Picture the target's surface as our binder meets it: a patch of short helices and loops where greasy spots lie among charged side chains, many of them positive. The target is an enoyl-CoA hydratase/carnithine racemase, from a family best known for handling fatty acids attached to coenzyme A. Every structure and every effect on binding I describe is computed by a prediction model; nothing here is measured at the bench.

The target, possibly one domain of the full protein: MEFTTLTVNIANHVATVTLNRPDVRNAFNETVIAEVTGAFRALGDMDEVRAIVLAGNGPAFCAGADLNWMKKMAGYSDDQNRADALTLAQMLHTVWSCPRPVIARIQGDTYAGGMGLVAACDIAVAAEHAHFCLSEARLGLLPATISPYVIRAMGEQAARRYFITAERFDSAEALRLGFVHAVVPAEALDAKVAELATALVGNSPNAVRESKRLVQDIAGQVIDDDLLADTADRIAKIRASEEGKEGVRSFLEKRSPSWRPA

The binder is an 83-residue miniprotein, and this is our first template: SEIAKMLRERIAALNLILFEVENQIAEKKESKAEWEAKLAADPGNQYAAIGVKAYQEHVEYYEAARGDLKGEIKELEEELAKQ

Here is the predicted structure of the unmutated complex.
């Protein structure tokens, strides 16, 4: 797979997907959407990839929709607009459902669809100076395709405010809302991301994948007998798995489990 | 006419984008000023210098986009006047 809008580097079981349109602030267009979708699908199938870091080059993480793309969309039919929106929705779902944990490395400003991309990741680490904005209402639009992820990431009460005010907020507010998990000085960003990636690589790959899926499947469900049975089945299944057995065996034998890199 | 309606709708859409570009310029200038204050308080702070450069690049990008949008709107307005 060849990329023109991003780069992919795999080292030490971590794949770094770097948005590489810094001249336009890593804004989305149809090509970025296709390449991110393709990259995450490919990486999600690679056993050697234990974690994915989503990063960006330049002064912004992602400005949202490309200005030239927005101009083209102004001339689109209803069917063309729906098709474009669906590709963005599918990209976000591909990142969100990726069977590898995803860390967003947020080095700079993140607007609109860019906030959706962050919210689709499992972990978000931001530089102190980064700012965030759900700017869609300023344009007479709404953040529809990103809303399932953003609402989950910041909470319904916060989303009610920020969706309608379209006000800009800083990384301290993003941390307070839970939209990002950590805020560090710019010079500490790589170290913090590496710390988290190392923890992920040290854990059972199957357990990490199933834990990510568990959150997605269980959150928001009514706690009833079917859910009790489902969760009991999941723990029984993972205990019976090869990595579940290896985890117990390696602990009892006082050795490192087989999934841990040398 | 149908062409005139399409031109009016396109002009309206571009003006909304222009409005957001103006917001971006204002916000990026404000952030640049914050980094300039940090740099003035500690001239050896390399991260403050990077911040000033980053937000200056943002401002330049959006100012160029503003100029391009204004030009395109003017061309469409001239075409509308011919309808």
């Amino acid at each position: 797979m060849e990329f023109t809008t991003l780069t992919v580097n795999i080292a030490n079981h971590v794949a770094t997907v770097t948005l590489n349109r810094p001249d336009v602030r890593n804004a989305f267009n149809e090509t970025v959407i296709a390449e991110v979708t393709g990259a995450f699908r490919a990486l999600g199938d690679m056993d050697e990839v234990r974690a994915i870091v989503l990063a960006g080059n330049g002064p912004a993480f992602c400005a949202g929709a490309d200005l030239n793309w927005m101009k083209k969309m102004a001339g689109y039919s209803d069917d063309q607009n729906r098709a474009d929106a669906l590709t963005l929705a599918q990209m976000l779902h591909t990142v969100w459902s990726c069977p590898r944990p995803v860390i967003a490395r947020i080095q700079g400003d993140t607007y609109a669809g860019g906030m959706g991309l962050v919210a689709a990741c499992d972990i978000a680490v931001a530089a102190e100076h980064a700012h965030f904005c759900l700017s869609e209402a300023r344009l007479g639009l709404l953040p529809a395709t990103i809303s399932p992820y953003v609402i989950r990431a910041m909470g319904e009460q916060a989303a009610r405010r920020y969706f309608i005010t379209a006000e800009r907020f800083d990384s301290a507010e993003a941390l307070r809302l839970g939209f990002v998990h950590a805020v560090v000085p710019a010079e500490a960003l790589d170290a913090k991301v590496a710390e988290l990636a190392t923890a992920l690589v040290g854990n059972s790959p199957n357990a990490v994948r199933e834990s990510k899926r568990l959150v997605q499947d269980i959150a928001g469900q009514v706690i009833d007998d079917d859910l009790l049975a489902d969760t009991a089945d999941r723990i029984a299944k993972i205990r019976a798995s090869e990595e579940g057995k290896e985890g117990v065996r390696s602990f009892l034998e006082k050795r490192s489990p087989s999934w841990r890199p040398a | 006419s149908e062409i005139a309606k399409m031109l009016r709708e396109r002009i309206a859409a571009l003006n909304l984008i222009l409005f957001e570009v103006e917001n971006q310029i204002a916000e990026k200038k404000e952030s640049k000023a914050e980094w300039e204050a940090k740099l003035a308080a500690d001239p050896g702070n390399q991260y403050a210098a990077i911040g000033v450069k980053a937000y200056q690049e943002h401002v330049e990008y959006y100012e160029a986009a503003r100029g391009d949008l204004k030009g395109e709107i003017k061309e469409l307005e001239e075409e509308l006047a011919k309808q």

On the target, K71, R138, R168 and R25 supply positive charge, and D109 and E187 supply negative charge. L67, M70 and L139 form a greasy stretch, with the aromatic Y111 nearby and P59 and A60 on a loop. Two binder helices cover all this. Helix 1 brings L14, I17, E20, V21, Q24, E27 and K28; helix 2 brings Y47, Y55, H58, Y61 and E72.

From here we change the template a little at a time. A mutant that is predicted to bind better becomes the new template; otherwise the template stays. Try to guess each result before I give it.

## I50->T with H58->D

Together, I50->T and H58->D are predicted to render the binder more potent at binding the target, so this mutant becomes the template. Both positions are on helix 2. I50 has no lasting contact with the target, while T50 packs against the target's A186 and hydrogen-bonds to E187. H58 hydrogen-bonds to R25 and to the backbone of P59, and also rests on A60. D58 gives up the loop contacts for a salt bridge with R25, although it also sits near D109, which has the same charge. A negative side chain facing R25 probably helps, but the mutations arrive together and we can't divide the credit.

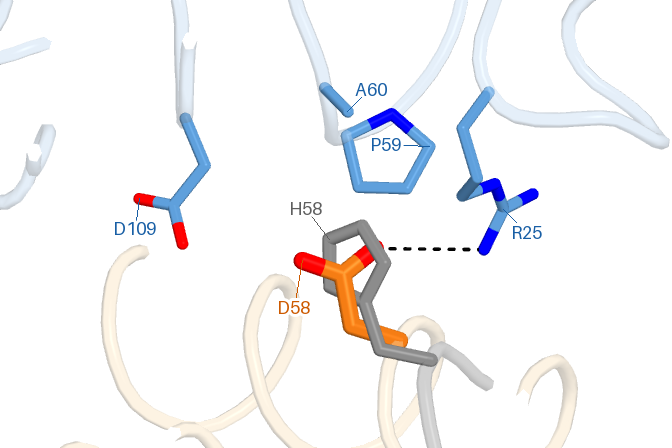
H58->D in close-up, with the old side chain gray, the new one orange, and the target's R25, P59, A60 and D109 blue. Each close-up shows one of several predicted models, with close polar atoms joined by dashes; the discussion ignores those that don't recur across predictions.

## E72->Y

As a variant of the template, E72->Y is predicted to be a weaker binder of the target, and it is dropped. E72, on helix 2, makes a salt bridge with the target's K71. Y72 scarcely meets that lysine. The likely reason is charge: tyrosine is neutral and can't replace the ion pair. Elsewhere, R10 and L14 pick up contact with A74, while I17 loses its packing on K71.

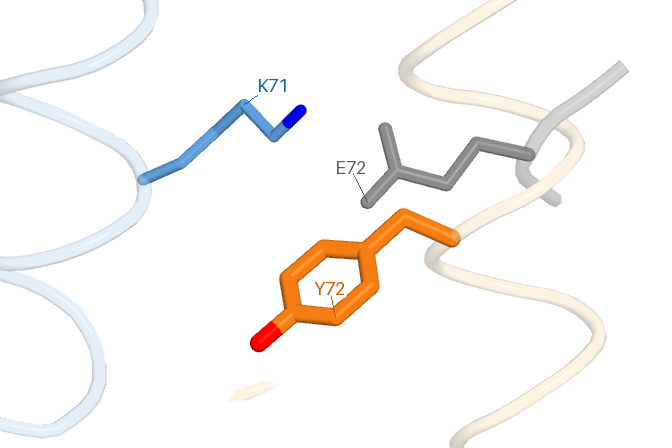
E72->Y in close-up, with the target's K71.

## Y47->F

Against the target, the Y47->F form is predicted to perform on a par with the template, which stays as it is. Y47 is on helix 2 and packs against the target's P185 and E187. F47 does exactly the same. The mutation removes only a hydroxyl, and that hydroxyl has no hydrogen bond to the target in the model, so it is no surprise that little changes.

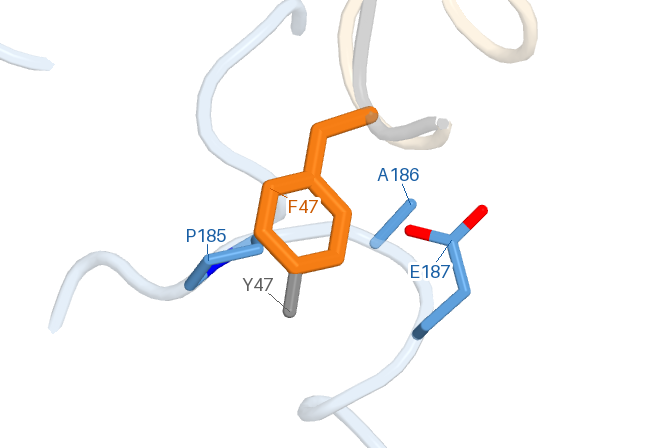
Y47->F in close-up, with the target's P185, A186 and E187.

## E27->R

Scoring E27->R suggests much poorer predicted binding to the target, and the template stands. E27, on helix 1, hydrogen-bonds to the target's Y111, forms a salt bridge with R138, packs on R168 and also reaches R168 through its own backbone. R27 keeps only the packing on R168. The mutation places a positive charge beside target arginines, and repulsion between like charges is the probable cause.

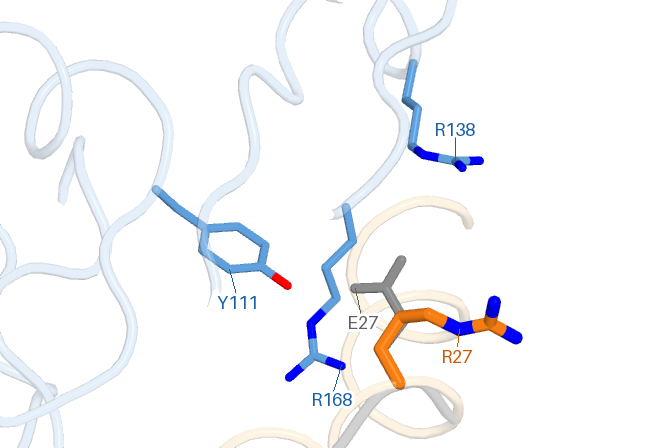
E27->R in close-up, with the target's Y111, R138 and R168.

## Q24->R

When Q24->R is introduced, the complex with the target is predicted to be tighter, and the mutation is carried forward. Q24 is on helix 1, one turn before E27, and simply packs on the target's Y111. R24 keeps that packing and adds hydrogen bonds to S135 and to the backbone of A63. Arginine is longer and richer in hydrogen-bonding groups than glutamine, which may be why it finds these partners.

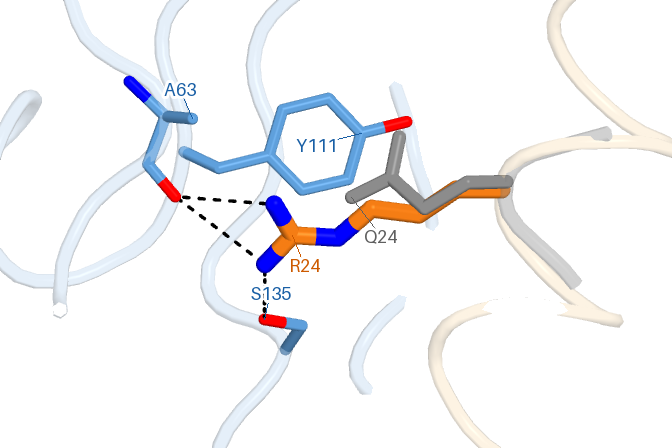
Q24->R in close-up, with the target's A63, Y111 and S135.

## Y47->S

We return to position 47, and Y47->S is predicted to render the binder far more potent at binding the target. It joins the template. Y47 packs on the target's P185 and E187. S47 still touches P185, but its side chain now hydrogen-bonds to E128 and to the backbone of A186, while its own backbone hydrogen-bonds to E187. A plausible reading is that a small, polar residue suits this spot better than a large ring.

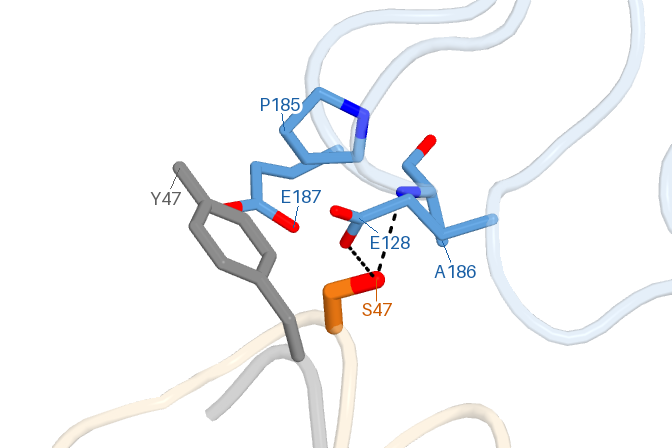
Y47->S in close-up, with the target's E128, P185, A186 and E187.

## E20->F with Y55->Q

As a variant of the template, the mutant with E20->F and Y55->Q is predicted to be a weaker binder of the target, and we set it aside. On helix 1, E20 pairs with the target's R138 and packs on L139. F20 loses the ion pair but settles on L67, M70 and L139. On helix 2, Y55 packs on D109 and H129 and hydrogen-bonds to D109, H131 and the backbone of H129. Q55 keeps only the bond to D109. Losing the aromatic ring at 55 may matter, but this mutant can't tell us which mutation does the harm. There are shifts elsewhere too: binder residues E30 and E34 gain salt bridges with R168, and S47 loses part of its network.

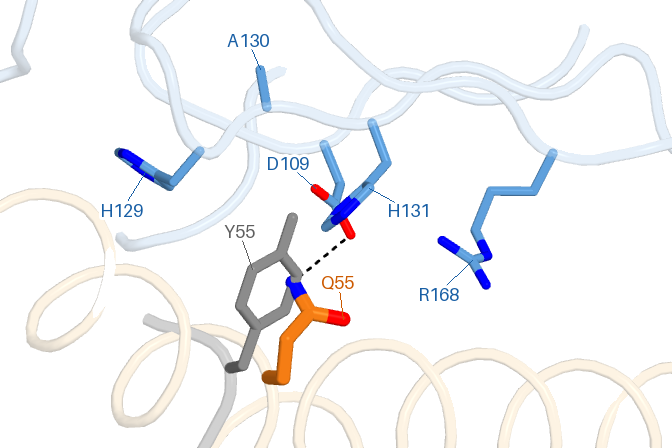
Y55->Q in close-up, with the target's D109, H129, A130, H131 and R168.

## S47->R

Against the target, the S47->R form is predicted to perform far worse than the template, so S47 stays. R47 does form a salt bridge with the target's E128 and still packs on P185. It loses serine's hydrogen bond to the backbone of A186, and the backbone bond to E187 goes as well. Size is the likely problem: whatever the new ion pair offers, it doesn't appear to make up for a long side chain here.

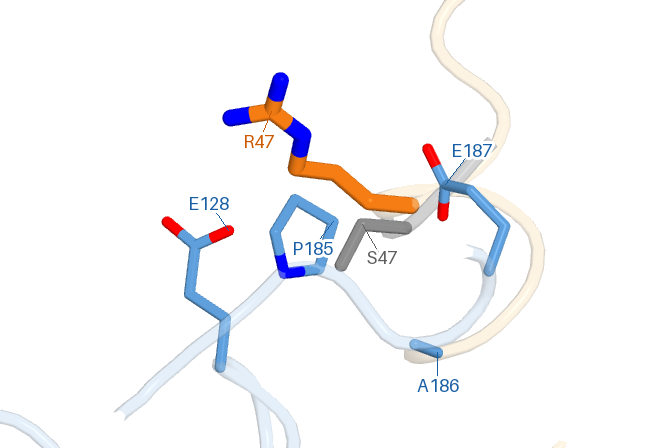
S47->R in close-up, with the target's E128, P185, A186 and E187.

## E27->V

Scoring E27->V suggests essentially unchanged predicted binding to the target, and the template keeps E27. V27 loses the hydrogen bond to the target's Y111 and the salt bridge with R138. It keeps the packing on R168 and the backbone hydrogen bond to that same arginine. Compare this with R27. A neutral side chain is tolerated where a positive one is not, which again points to charge repulsion as arginine's problem.

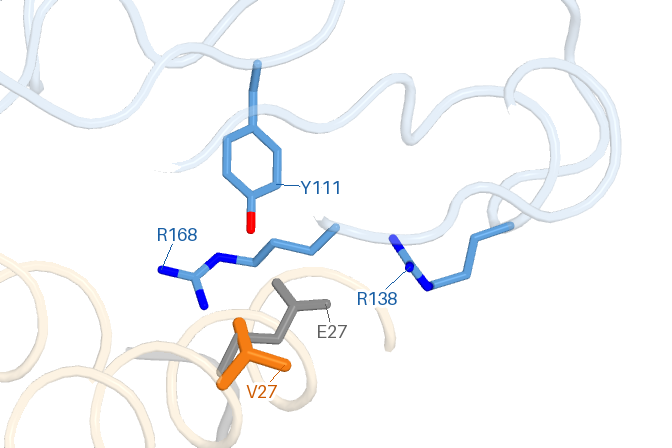
E27->V in close-up, with the target's Y111, R138 and R168.

## E20->Q

When E20->Q is introduced, the complex with the target is predicted to be no different, and the template is unchanged. E20 has its salt bridge with the target's R138 and its packing on L139. Q20 gives up the ion pair, stays on L139 and also touches M70. Glutamine is nearly the same size as glutamate, so the packing can survive, and the charge itself seems to count for little here.

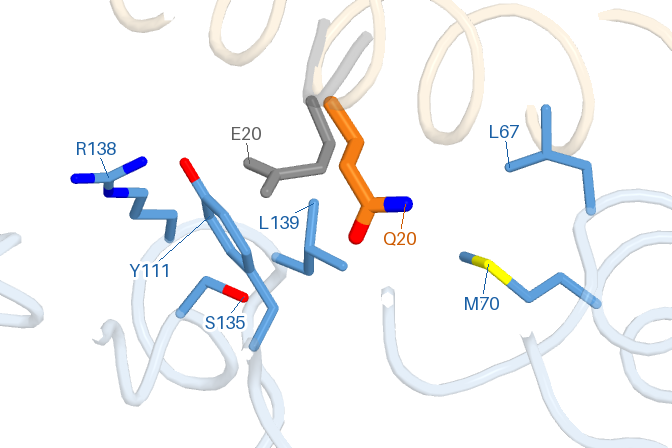
E20->Q in close-up, with the target's L67, M70, Y111, S135, R138 and L139.

## K28->R with S31->W

Together, K28->R and S31->W are predicted to render the binder far less potent at binding the target, and neither is kept. Both lie on helix 1. R28 holds on to lysine's salt bridge with the target's D109 and adds packing and a hydrogen bond with Y111. S31 hydrogen-bonds to R168; W31 instead spreads over D109, Y111, H131 and R168, with a hydrogen bond to H131. On paper this looks like a richer interface, so the contacts don't explain the result. The bulk of tryptophan is a suspect, but the mutations weren't separated.

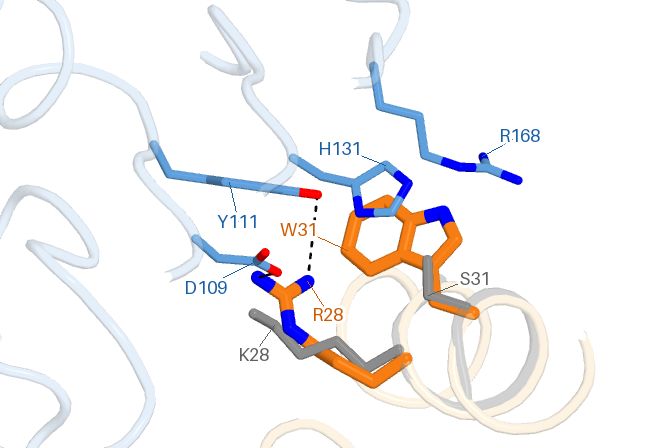
S31->W and K28->R in close-up, with the target's D109, Y111, H131 and R168.

## Y55->F

As a variant of the template, Y55->F is predicted to be an equally effective binder of the target, and the template remains. F55 loses all of tyrosine's hydrogen bonds, to D109, H131 and the backbone of H129, yet still packs on H129. The aromatic ring, more than the hydroxyl, may be what this position needs.

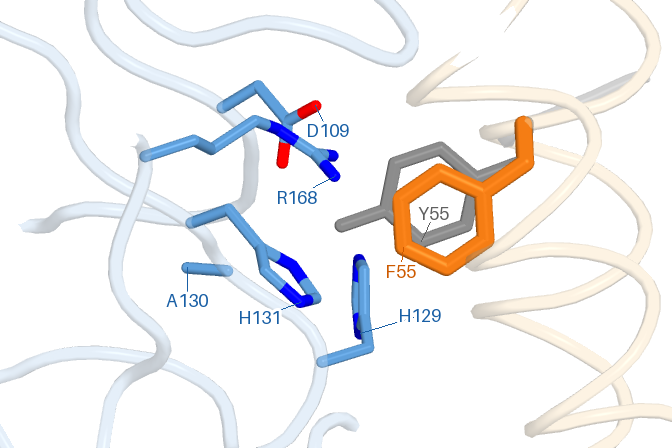
Y55->F in close-up, with the target's D109, H129, A130, H131 and R168.

## L69->I

Against the target, the L69->I form is predicted to perform on a par with the template, which again stays. L69 sits near the end of helix 2 and has only a glancing contact with the target's K71. I69 is the same. Both side chains are greasy and alike in size, so a flat result makes sense.

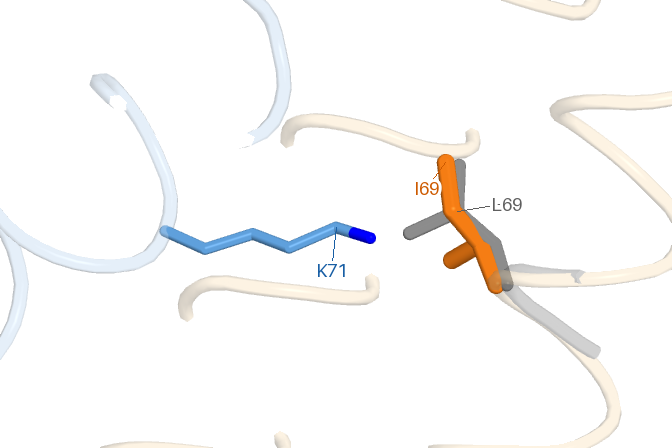
L69->I in close-up, with the target's K71.

## R24->Y with E34->I

Scoring R24->Y with E34->I suggests poorer predicted binding to the target, so the template keeps both original residues. Y24 still packs on the target's Y111 but loses arginine's hydrogen bonds to S135 and the backbone of A63. E34, further along helix 1, only grazes H131, and I34 has no lasting contact. The lost bonds at 24 are the likelier cause, though the pairing leaves some doubt.

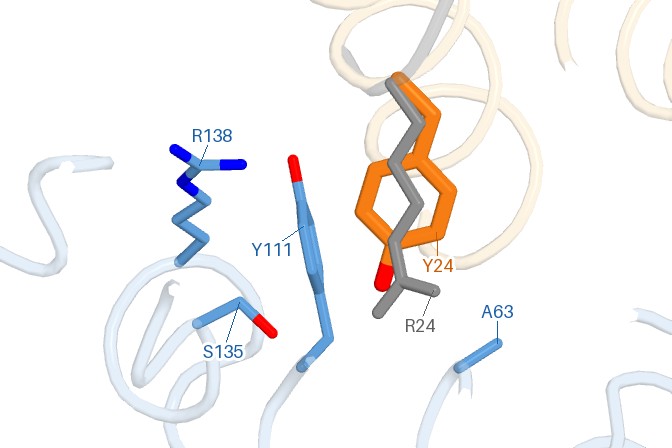
R24->Y in close-up, with the target's A63, Y111, S135 and R138.

## Where we end up

The best design is the template that carries I50->T, H58->D, Q24->R and Y47->S, and it is predicted to bind far better than the starting design: SEIAKMLRERIAALNLILFEVENRIAEKKESKAEWEAKLAADPGNQSAATGVKAYQEDVEYYEAARGDLKGEIKELEEELAKQ

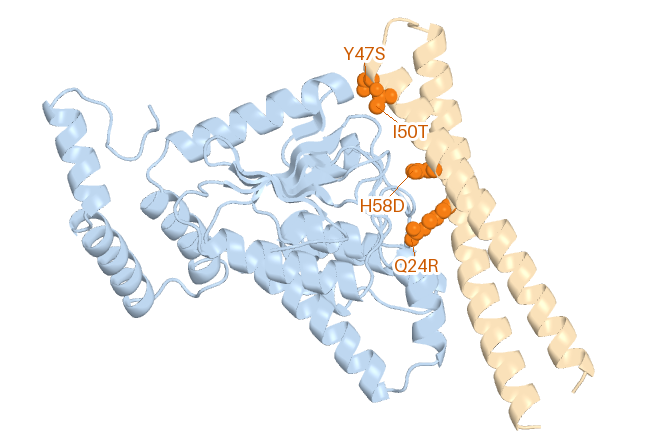
The whole final complex, with the target pale blue, the binder pale orange, and the side chains that differ from the start as orange spheres.

So what does this target want from a binder, as far as the predictions can say?

Position 47 matters most clearly. The predictions favor a small, polar serine beside E128, P185 and A186, and disfavor tyrosine or arginine there. At 24 they favor arginine, which reaches S135 and the backbone of A63 while lying on Y111. At 72 they favor a negative side chain facing K71.

Near R138 and R168, avoid adding positive charge at 27; glutamate and valine both serve. At 20, glutamate and glutamine look interchangeable, while phenylalanine is in doubt because it was tried only alongside Y55->Q. Position 55 accepts tyrosine or phenylalanine, so keep an aromatic ring there; glutamine carries the same doubt.

T50 and D58 are favored as a pair, with D58 facing R25, but their separate shares are unknown. Be wary of tryptophan at 31, though it was tested only together with K28->R. And position 69, at the edge of the contact, takes leucine or isoleucine equally well.

The broad lesson is to match charge and size to each spot, and not to assume that more contacts mean better predicted binding.